Mutating an antibody Fv against a Bacteroidota HMA domain-containing protein

The target was an HMA domain-containing protein from Bacteroidota, possibly a single domain of it: MCSNSINKSLKSIDFVDNVKPNIKTSTFEITFKPSAKVDFDQLKKKVEDAGFTVANFVAAINFNNIQAKTSQPVKVGDKTFYILNARDQNLNGNTEVRIVNKGFVSGKESKKITLATTSPARGVYNVTI

The starting design was an antibody Fv: VH: QVQLQESGAEVMKPGASVKISCKATGYTFTDYIIEWMKQRPGGGLEYIGEIDPEDGDIYYNEKFKGKATFTADTSSNTAYMQLSSLTSEDSAVYYCARSQEGLNYWGQGTTLTVSS VL: DIELTQSPATLSVTPGDSVSLSCRASQSVSYYFHWYQQKSHEPPRLLIKYIRGLASGIPSRFSGSGSGTDFTLSINSVETEDFGMYFCGQLHGDLMTFGGGTKLEIK

This is the structural model for those sequences.
């Protein structure tokens, strides 16, 4: 296994600015070019192309004064989020979300969670905060 | 209706083995993981491990490695747990449960008594 | 291993009282945190899923809250059918662990 293979695969993406690997945790911190249209499925694909699978995918999403309710869709830019564990709450500013769609968590974990949408379209994500 | 039916109560001698069954009905057996728990009288719940009936993937809690053995039969929609080399410490109620949104369906429990 | 410590061990109340049960984790717990109810001679049943979601068939007088290491189960206006044992449970990696339980009993 070589973290260099994943790092190179991720850096090949045009909206990626920097990739910072953490070898101890086998994780990668990715920063994006300003105003870039980020595609989470492309990031997943590049990890898969390097011969690995995604088990933990966390993104910082900038919410603009959005009233969130459990498993109700929230649109941010070109993405729609179903926040599985949202309280009835206002989201404003950067919030980390963990993507739990099939393929963004392990196969075992995928069986242990009920999603708001099954087989979501590209750009539609089930998340926890 | 999702239902997990466990086999009946067992009285066993020390050193014997026992096999507890957990028959699933009302859902697609291979879609969900089966979890196993132990509960001694007056005690809390203790996790033994799990089996995925789809591919036979198994996890054992380290405390139960060598004690518990899981199998699943997809033709009968039944999960099994074998407990070996029984001692009085194995006397408990044993539960199977389906894992999805937590342990959302439980078997009725199998009481095991190990006595000399 | 994440240890879950429940308090109090026993809570004696009169029907109609509102109560809170505590579950404290030895380290931060993820979304996979649940509450279970167990009445005498019955299997446990799922009460609260994913920290605060009501499980199917559970009355709205039950609610869950908390994050990180501190979690609370609240019962608004306890009814006679609510007496019994309450367990918290969590999943971390492949290992599931449970709290020792809180017995809710009639005063």
């Amino acid at each position: 296994m070589c973290s260099n293979s994943i790092n190179k695969s991720l850096k090949s993406i045009d909206f990626v600015d920097n990739v910072k690997p953490n070898i101890k945790t086998s994780t990668f911190e990715i920063t994006f070019k300003p105003s870039a249209k980020v595609d989470f499925d492309q990031l997943k694909k590049k990890v898969e192309d390097a011969g690995f699978t995604v088990a933990n995918f966390v993104a910082a999403i900038n919410f603009n004064n959005i009233q969130a309710k459990t498993s109700q869709p929230v649109k941010v830019g070109d993405k729609t989020f179903y926040i599985l564990n949202a309280r009835d709450q206002n989201l404003n500013g950067n919030t980390e979300v963990r993507i739990v769609n099939k393929g963004f968590v392990s196969g075992k974990e995928s069986k242990k969670i009920t999603l708001a949408t099954t087989s979501p379209a590209r750009g539609v994500y089930n998340v926890t905060i | 209706q999702v239902q997990l039916q466990e086999s009946g109560a067992e009285v066993m001698k020390p050193g014997a083995s026992v096999k507890i069954s957990c028959k699933a009905t009302g859902y697609t057996f291979t879609d969900y993981i089966i979890e196993w728990m132990k509960q001694r009288p007056g005690g809390g719940l203790e996790y033994i491990g799990e089996i995925d009936p789809e591919d036979g993937d198994i996890y054992y809690n380290e405390k139960f490695k060598g004690k518990a053995t899981f199998t699943a039969d997809t033709s009968s929609n039944t999960a099994y747990m074998q407990l070996s080399s029984l001692t009085s410490e194995d006397s408990a109620v044993y539960y199977c449960a389906r894992s999805q949104e937590g342990l959302n369906y439980w078997g009725q429990g199998t009481t095991l008594t190990v006595s000399s | 291993d994440i240890e879950l410590t429940q308090s109090p061990a026993t809570l004696s109340v009169t029907p109609g009282d509102s109560v809170s049960l505590s579950c404290r984790a030895s380290q931060s717990v993820s979304y996979y945190f649940h509450w279970y109810q167990q009445k005498s001679h019955e299997p446990p049943r799922l009460l609260i899923k994913y920290i605060r979601g009501l499980a199917s068939g559970i009355p709205s007088r039950f609610s869950g809250s908390g994050s990180g290491t501190d979690f609370t189960l609240s019962i608004n206006s306890v009814e006679t059918e609510d007496f019994g044992m309450y367990f918290c449970g969590q999943l971390h990696g492949d290992l599931m662990t449970f709290g020792g339980g809180t017995k809710l009993e009639i005063k």

No binding was measured; all structures and outcomes here were computed. Numbering is sequential along each chain. Antibody residues are labelled heavy or light, and all others belong to the target.

The starting Fv sat against a lysine-rich target helix. Heavy Glu35, Glu50, Asp52, Glu54 and Asp57 and light Asp94 formed salt bridges among Lys108, Lys111 and Lys112. CDR-H3 hydrogen-bonded to Thr114 in the following loop, while light-chain tyrosines lay against Ile113 and nearby residues. Each mutant was compared with the parent, the best design up to that point.

1. Heavy Thr30Ser/light Tyr31Arg changed CDR-H1 and CDR-L1. The threonine had a backbone hydrogen bond with target Lys111, and the tyrosine lay against Leu84, Asn85, Ile113 and Thr128. The mutant was predicted to bind more tightly and became the parent. Serine kept the bond, while arginine hydrogen-bonded to the Glu96 backbone and packed against Arg98, Thr128 and Ile129. Light Tyr32 lost its contacts with Glu109 and Ile113. Arginine's reach to the target strands plausibly helped, although neither mutation was tested alone.

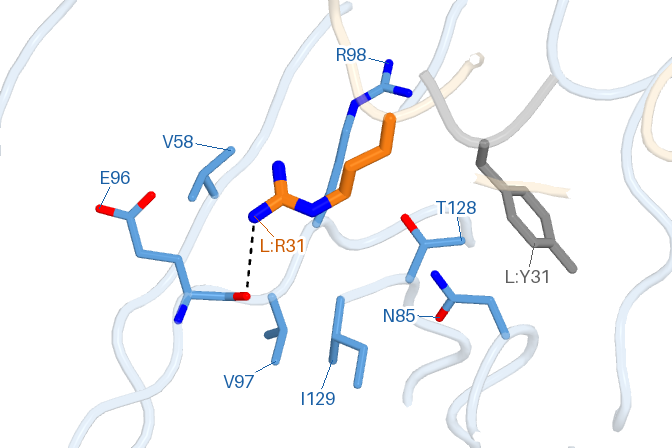
Light Tyr31Arg near target Glu96, Arg98, Thr128 and Ile129, with the old side chain gray, the new one orange and target residues blue. The close-ups each come from a single predicted structure, whose polar contacts are dashed; only those that persist from model to model count as bonds in the text.

2. Heavy Ser99Thr/Gln100Tyr enlarged adjacent CDR-H3 residues, which had packed against target Lys112 and hydrogen-bonded to Thr114, respectively. It underperformed badly in silico and was dropped. No reliable binding arrangement emerged, so crowding of the loop was only a guess.

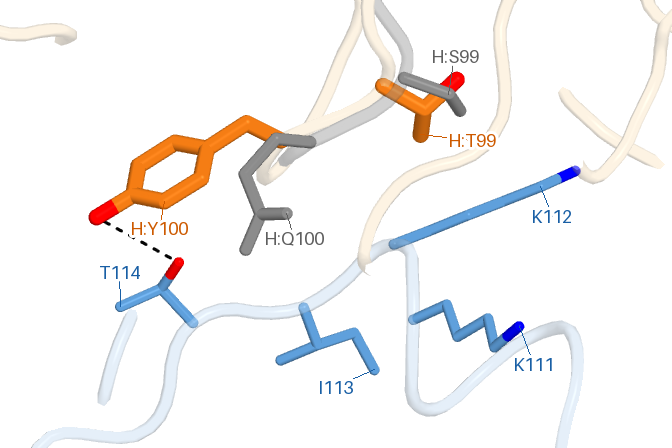
Heavy Ser99Thr/Gln100Tyr beside target Lys111, Lys112, Ile113 and Thr114.

3. Heavy Glu101Asp shortened a CDR-H3 residue that rested on target Thr114 and shared a backbone-to-backbone hydrogen bond with Lys112. Tighter binding was predicted, and the mutation was carried forward. Aspartate kept both contacts, packed against Ile113 and hydrogen-bonded to the backbone and side chain of Thr114. Removing one methylene probably set the carboxylate at a better distance from this loop.

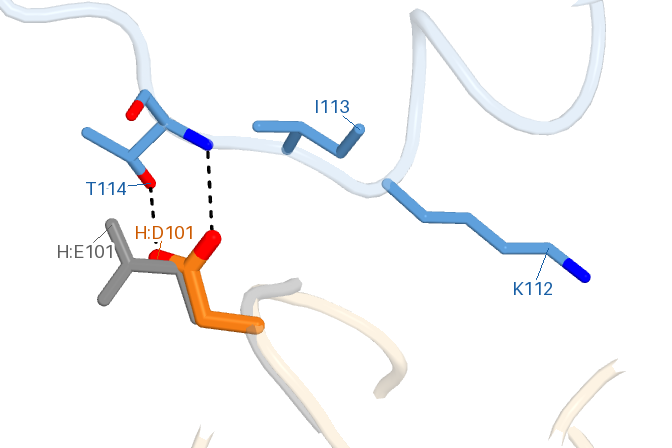
Heavy Glu101Asp with target Lys112, Ile113 and Thr114.

4. In heavy Ile33Leu/light Arg52Asp, the isoleucine had touched target Lys111 and Lys112; the CDR-L2 arginine had contacted Asn85 and Ile129, hydrogen-bonding to the latter's backbone. The mutant was predicted to bind far more weakly. Leucine retained only Lys111, aspartate lay against Arg87 instead, and light Arg31 lost Glu96 and Ile129. Weakened anchoring around the target's C-terminus may have contributed.

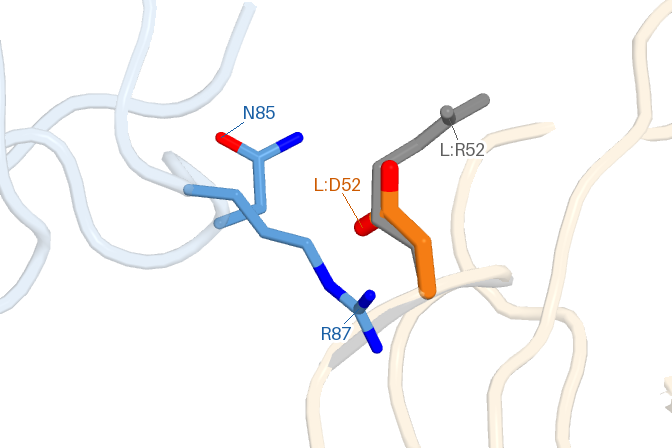
Light Arg52Asp near target Asn85 and Arg87, with the old binder laid onto the new pose.

5. Heavy Asp101Leu/light Arg31Tyr replaced the aspartate holding target Thr114 and an arginine that, in this parent, salt-bridged Glu96 and hydrogen-bonded to the Glu96 and Thr128 backbones. Predicted binding fell sharply, and the complex could not be modelled with confidence. Leucine's side chain cannot hydrogen-bond and tyrosine lacks arginine's charge, so either loss could have mattered.

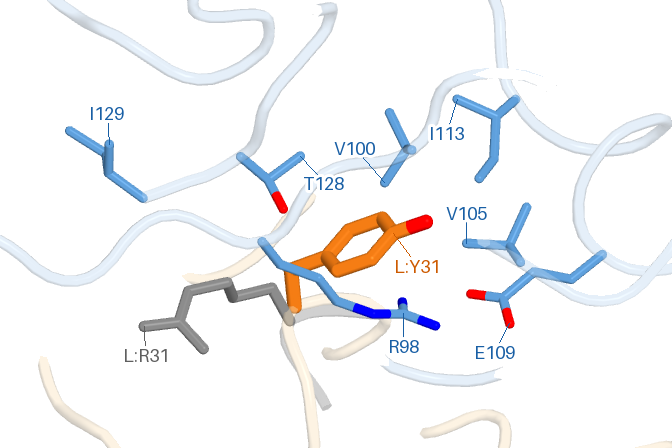
Light Arg31Tyr near target Arg98, Glu109, Ile113 and Thr128, with the mutant laid onto the earlier design's pose.

6. Heavy Gln100Leu removed a CDR-H3 amide that hydrogen-bonded to target Thr114. The mutant matched the parent in silico and was not kept. Leucine packed against Lys112 and Ile113, perhaps making up for the lost bond. The amide itself therefore seemed dispensable.

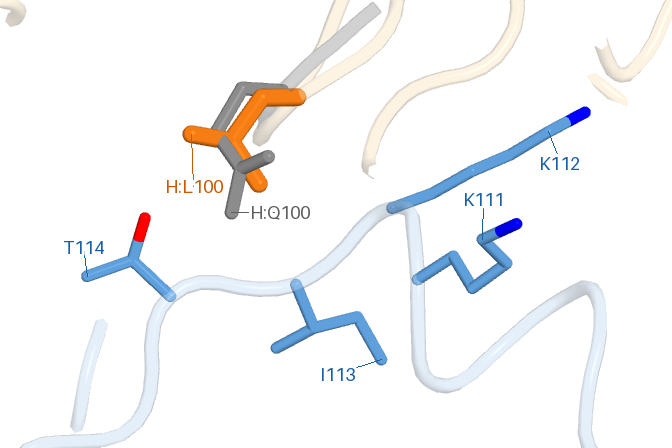
Heavy Gln100Leu alongside target Lys112, Ile113 and Thr114.

7. Heavy Ser99Phe/light Tyr50Arg altered the serine against target Lys112 and a CDR-L2 tyrosine that touched Asn85 and Thr128 and had a backbone hydrogen bond with Asn85. Much weaker binding was predicted. Phenylalanine still met Lys112; the new arginine bonded to the Leu84 backbone and touched Asn85, but not Thr128. Light Arg52 lost its packing and ended up near the like-charged Arg87. Extra bulk or extra positive charge may have shifted the interface.

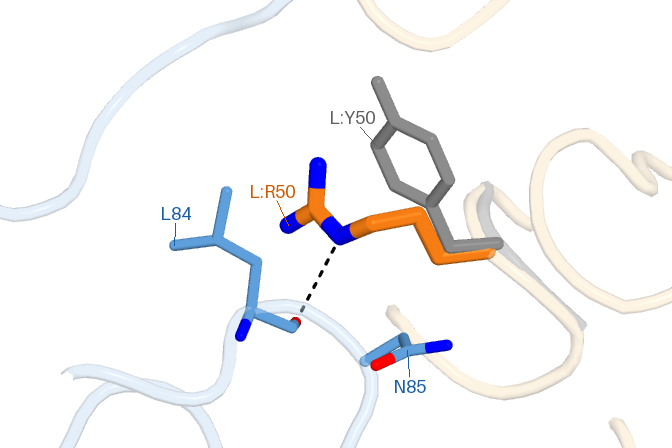
Light Tyr50Arg by target Leu84 and Asn85, with the old binder laid onto the new pose.

8. Heavy Asp57Trp exchanged a CDR-H2 salt-bridge partner of target Lys108 for an aromatic ring. Predicted binding was essentially unchanged, and the parent stayed. Tryptophan packed against the lysine, which switched from heavy Glu50 and light Asp94 to heavy Asp52 and Asp55. With so many carboxylates nearby, this flexible lysine apparently had partners to spare.

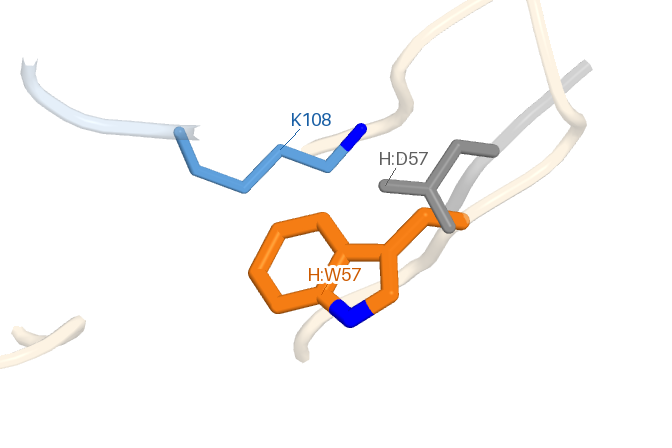
Heavy Asp57Trp next to target Lys108.

9. Heavy Asp52Glu/light Arg52Lys conserved both charges. The aspartate had salt-bridged target Lys111, and the arginine had contacted Asn85 and Ile129. The pair performed about as well as the parent in silico and was set aside. Glutamate preserved the bridge, while lysine kept only the packing against Ile129, suggesting that the arginine's hydrogen bond there was not essential.

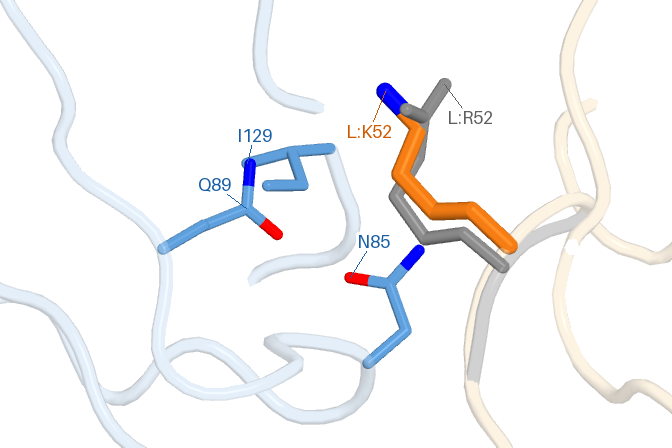
Light Arg52Lys among target Asn85, Gln89 and Ile129.

10. Light Arg31Pro/Asp94Phe removed the arginine bonded to target Glu96 and Thr128 and the CDR-L3 aspartate paired with Lys108. This mutant was predicted to bind more weakly. Proline touched only Thr128, and phenylalanine found no consistent contact. Lys108 again turned to heavy Asp52 and Asp55, as it had without penalty in mutant 8, making the arginine's loss the likelier cause.

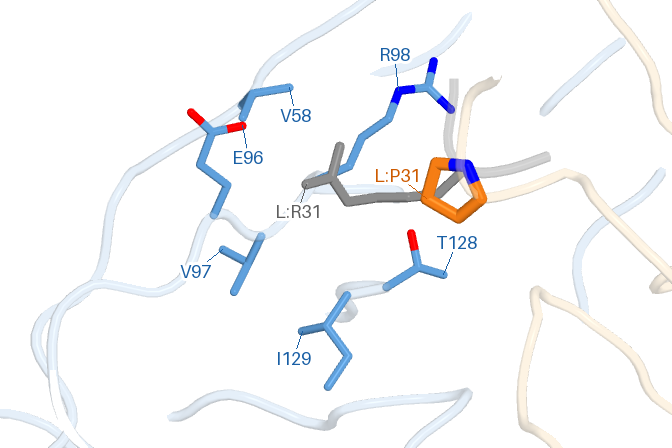
Light Arg31Pro facing target Glu96, Arg98, Thr128 and Ile129.

11. Heavy Asp101Phe/light Gly53Thr replaced the aspartate bound to target Lys112 through Thr114 and a CDR-L2 glycine that grazed Asn85. It fell far below the parent in silico, with no dependable placement on the target. A ring could not reproduce the carboxylate's hydrogen bonds, though losing glycine's flexibility might also have hurt.

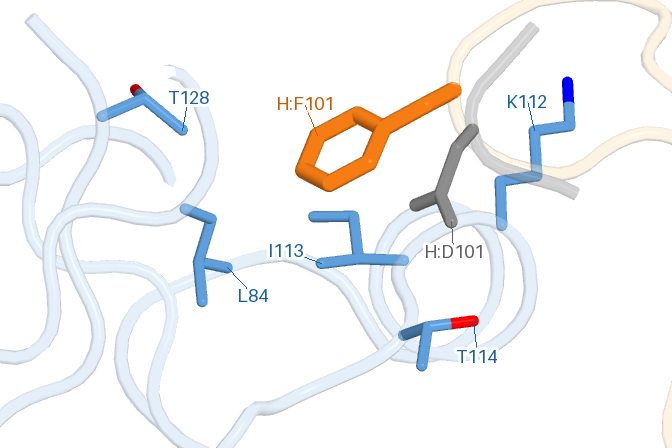
Heavy Asp101Phe with target Lys112, Ile113 and Thr114.

12. Heavy Glu54Thr/Asp101Leu removed two acids, the CDR-H2 partner of target Lys111 and the CDR-H3 partner of Thr114. The prediction was for far weaker binding, and the docking was again uncertain. Every mutant with a hydrophobic residue at heavy 101 had behaved this way, implicating that position, although each carried a second mutation.

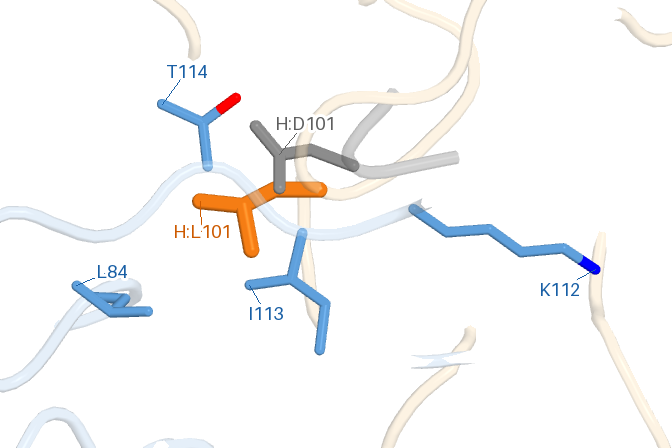
Heavy Asp101Leu near target Leu84, Lys112, Ile113 and Thr114.

13. Light Leu54Val trimmed a CDR-L2 residue resting on target Arg87. Predicted binding held level, and the parent was retained. Valine made the same contact, so leucine's extra length seemed unnecessary.

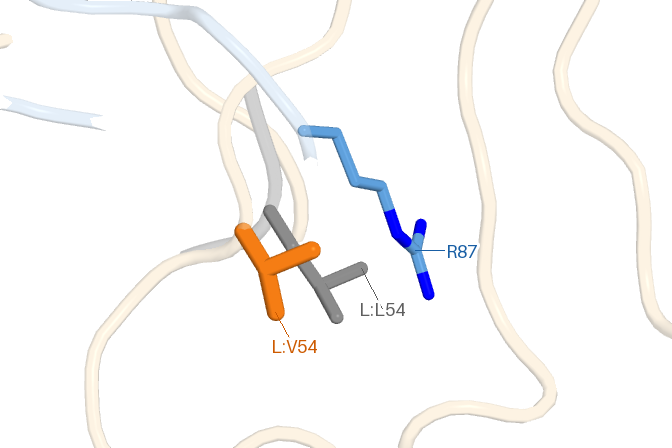
Light Leu54Val against target Arg87.

14. Light Leu91Glu put an acid at a CDR-L3 position that had only brushed target Glu109 and Lys112. It neither outperformed nor underperformed in silico and was not adopted. Glutamate formed a salt bridge with Lys112, but heavy Glu35 and Glu50 already served that lysine, and a third acid may have merely repaid its cost of leaving water.

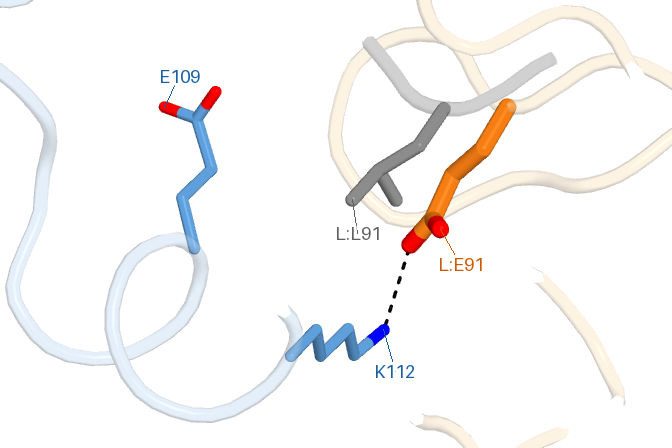
Light Leu91Glu with target Glu109 and Lys112.

15. Light Leu54Pro placed a rigid ring at the leucine contacting target Arg87. No real change in binding was predicted, so the parent remained. Proline also packed against Arg87; as with valine, a modest nonpolar surface appeared sufficient.

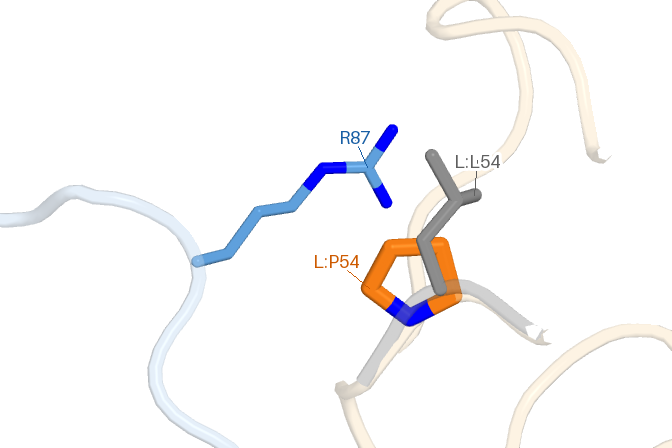
Light Leu54Pro beside target Arg87.

16. Light Arg31Tyr/Ile51Met restored the starting tyrosine in place of the arginine linked to target Glu96, Arg98, Thr128 and Ile129, and changed a CDR-L2 isoleucine that scarcely reached Ile129. The mutant underperformed by a wide margin in silico. Tyrosine hydrogen-bonded to Arg98 and Glu109 and packed against Arg98, Val100 and Thr128, but missed Glu96 and Ile129. Methionine made no lasting contact. This again pointed to arginine's value, though the methionine could have disturbed its own loop.

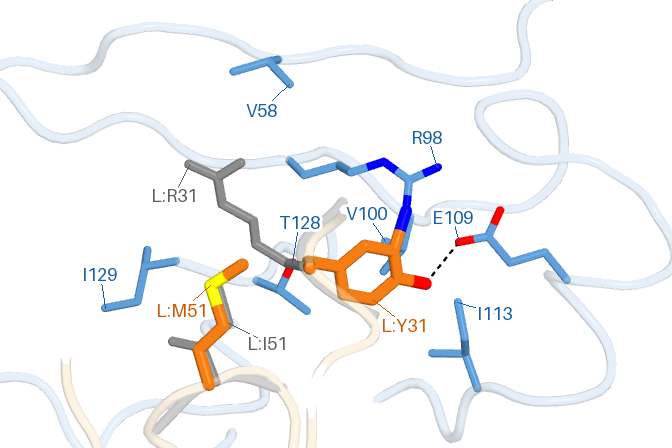
Light Arg31Tyr/Ile51Met near target Arg98, Val100, Glu109, Thr128 and Ile129.

17. Heavy Ile33Phe/light Tyr32Ser enlarged the CDR-H1 residue against target Lys111 and Lys112 and shrank the CDR-L1 residue against Glu109, Lys112 and Ile113. It outperformed the parent in silico, and both mutations were kept. Phenylalanine packed against Lys108, Lys111 and Lys112, and serine hydrogen-bonded to Glu109; heavy Asp57 lost its salt bridge. The ring may have offered the lysines' aliphatic stems a broader surface, but its effect could not be separated from the serine's.

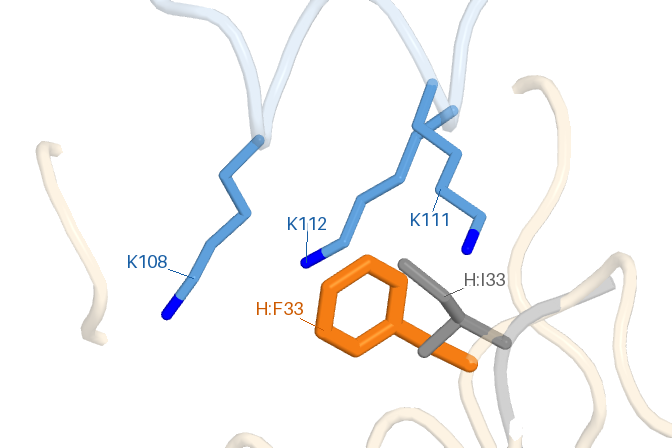
Heavy Ile33Phe against target Lys108, Lys111 and Lys112.

Mutant 17 was the best design overall, carrying heavy Thr30Ser/Ile33Phe/Glu101Asp and light Tyr31Arg/Tyr32Ser. Its interface was confidently modelled, and it was predicted to bind far more tightly than the starting Fv.

Final sequence: VH: QVQLQESGAEVMKPGASVKISCKATGYTFSDYFIEWMKQRPGGGLEYIGEIDPEDGDIYYNEKFKGKATFTADTSSNTAYMQLSSLTSEDSAVYYCARSQDGLNYWGQGTTLTVSS VL: DIELTQSPATLSVTPGDSVSLSCRASQSVSRSFHWYQQKSHEPPRLLIKYIRGLASGIPSRFSGSGSGTDFTLSINSVETEDFGMYFCGQLHGDLMTFGGGTKLEIK

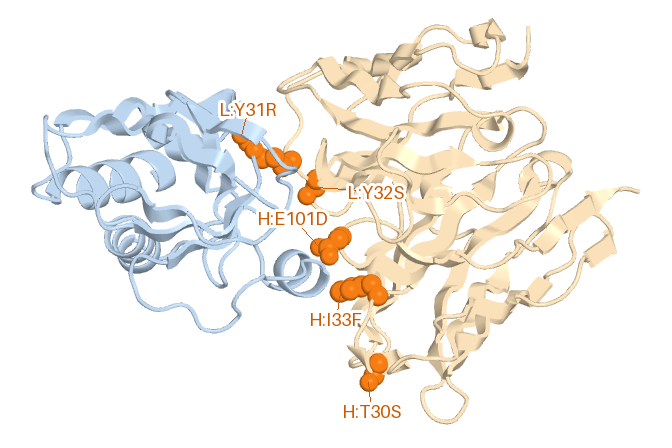
The final complex, with the target pale blue, the binder pale orange and side chains that differ from the start as orange spheres.

For this target, the predictions favored three main sets of contacts. The helix lysines were met by acids at heavy 35, 50, 52 and 54 and light 94, with phenylalanine at heavy 33 against their stems and serine at light 32 bonding to neighboring Glu109. The Lys112 to Thr114 stretch preferred a short carboxylate at heavy 101, the only gain traced to a single mutation. The patch of Glu96, Arg98, Thr128 and Ile129 appeared best served by arginine at light 31, with light Tyr50 and a long basic residue at light 52 alongside. Heavy 57 and light 54 and 91 accepted the substitutions tried without gain, as heavy 100 did leucine. On the evidence of paired mutations, the predictions argued against hydrophobic residues at heavy 101, replacing light Arg31, enlarging heavy Ser99, and placing arginine at light 50 or aspartate at light 52.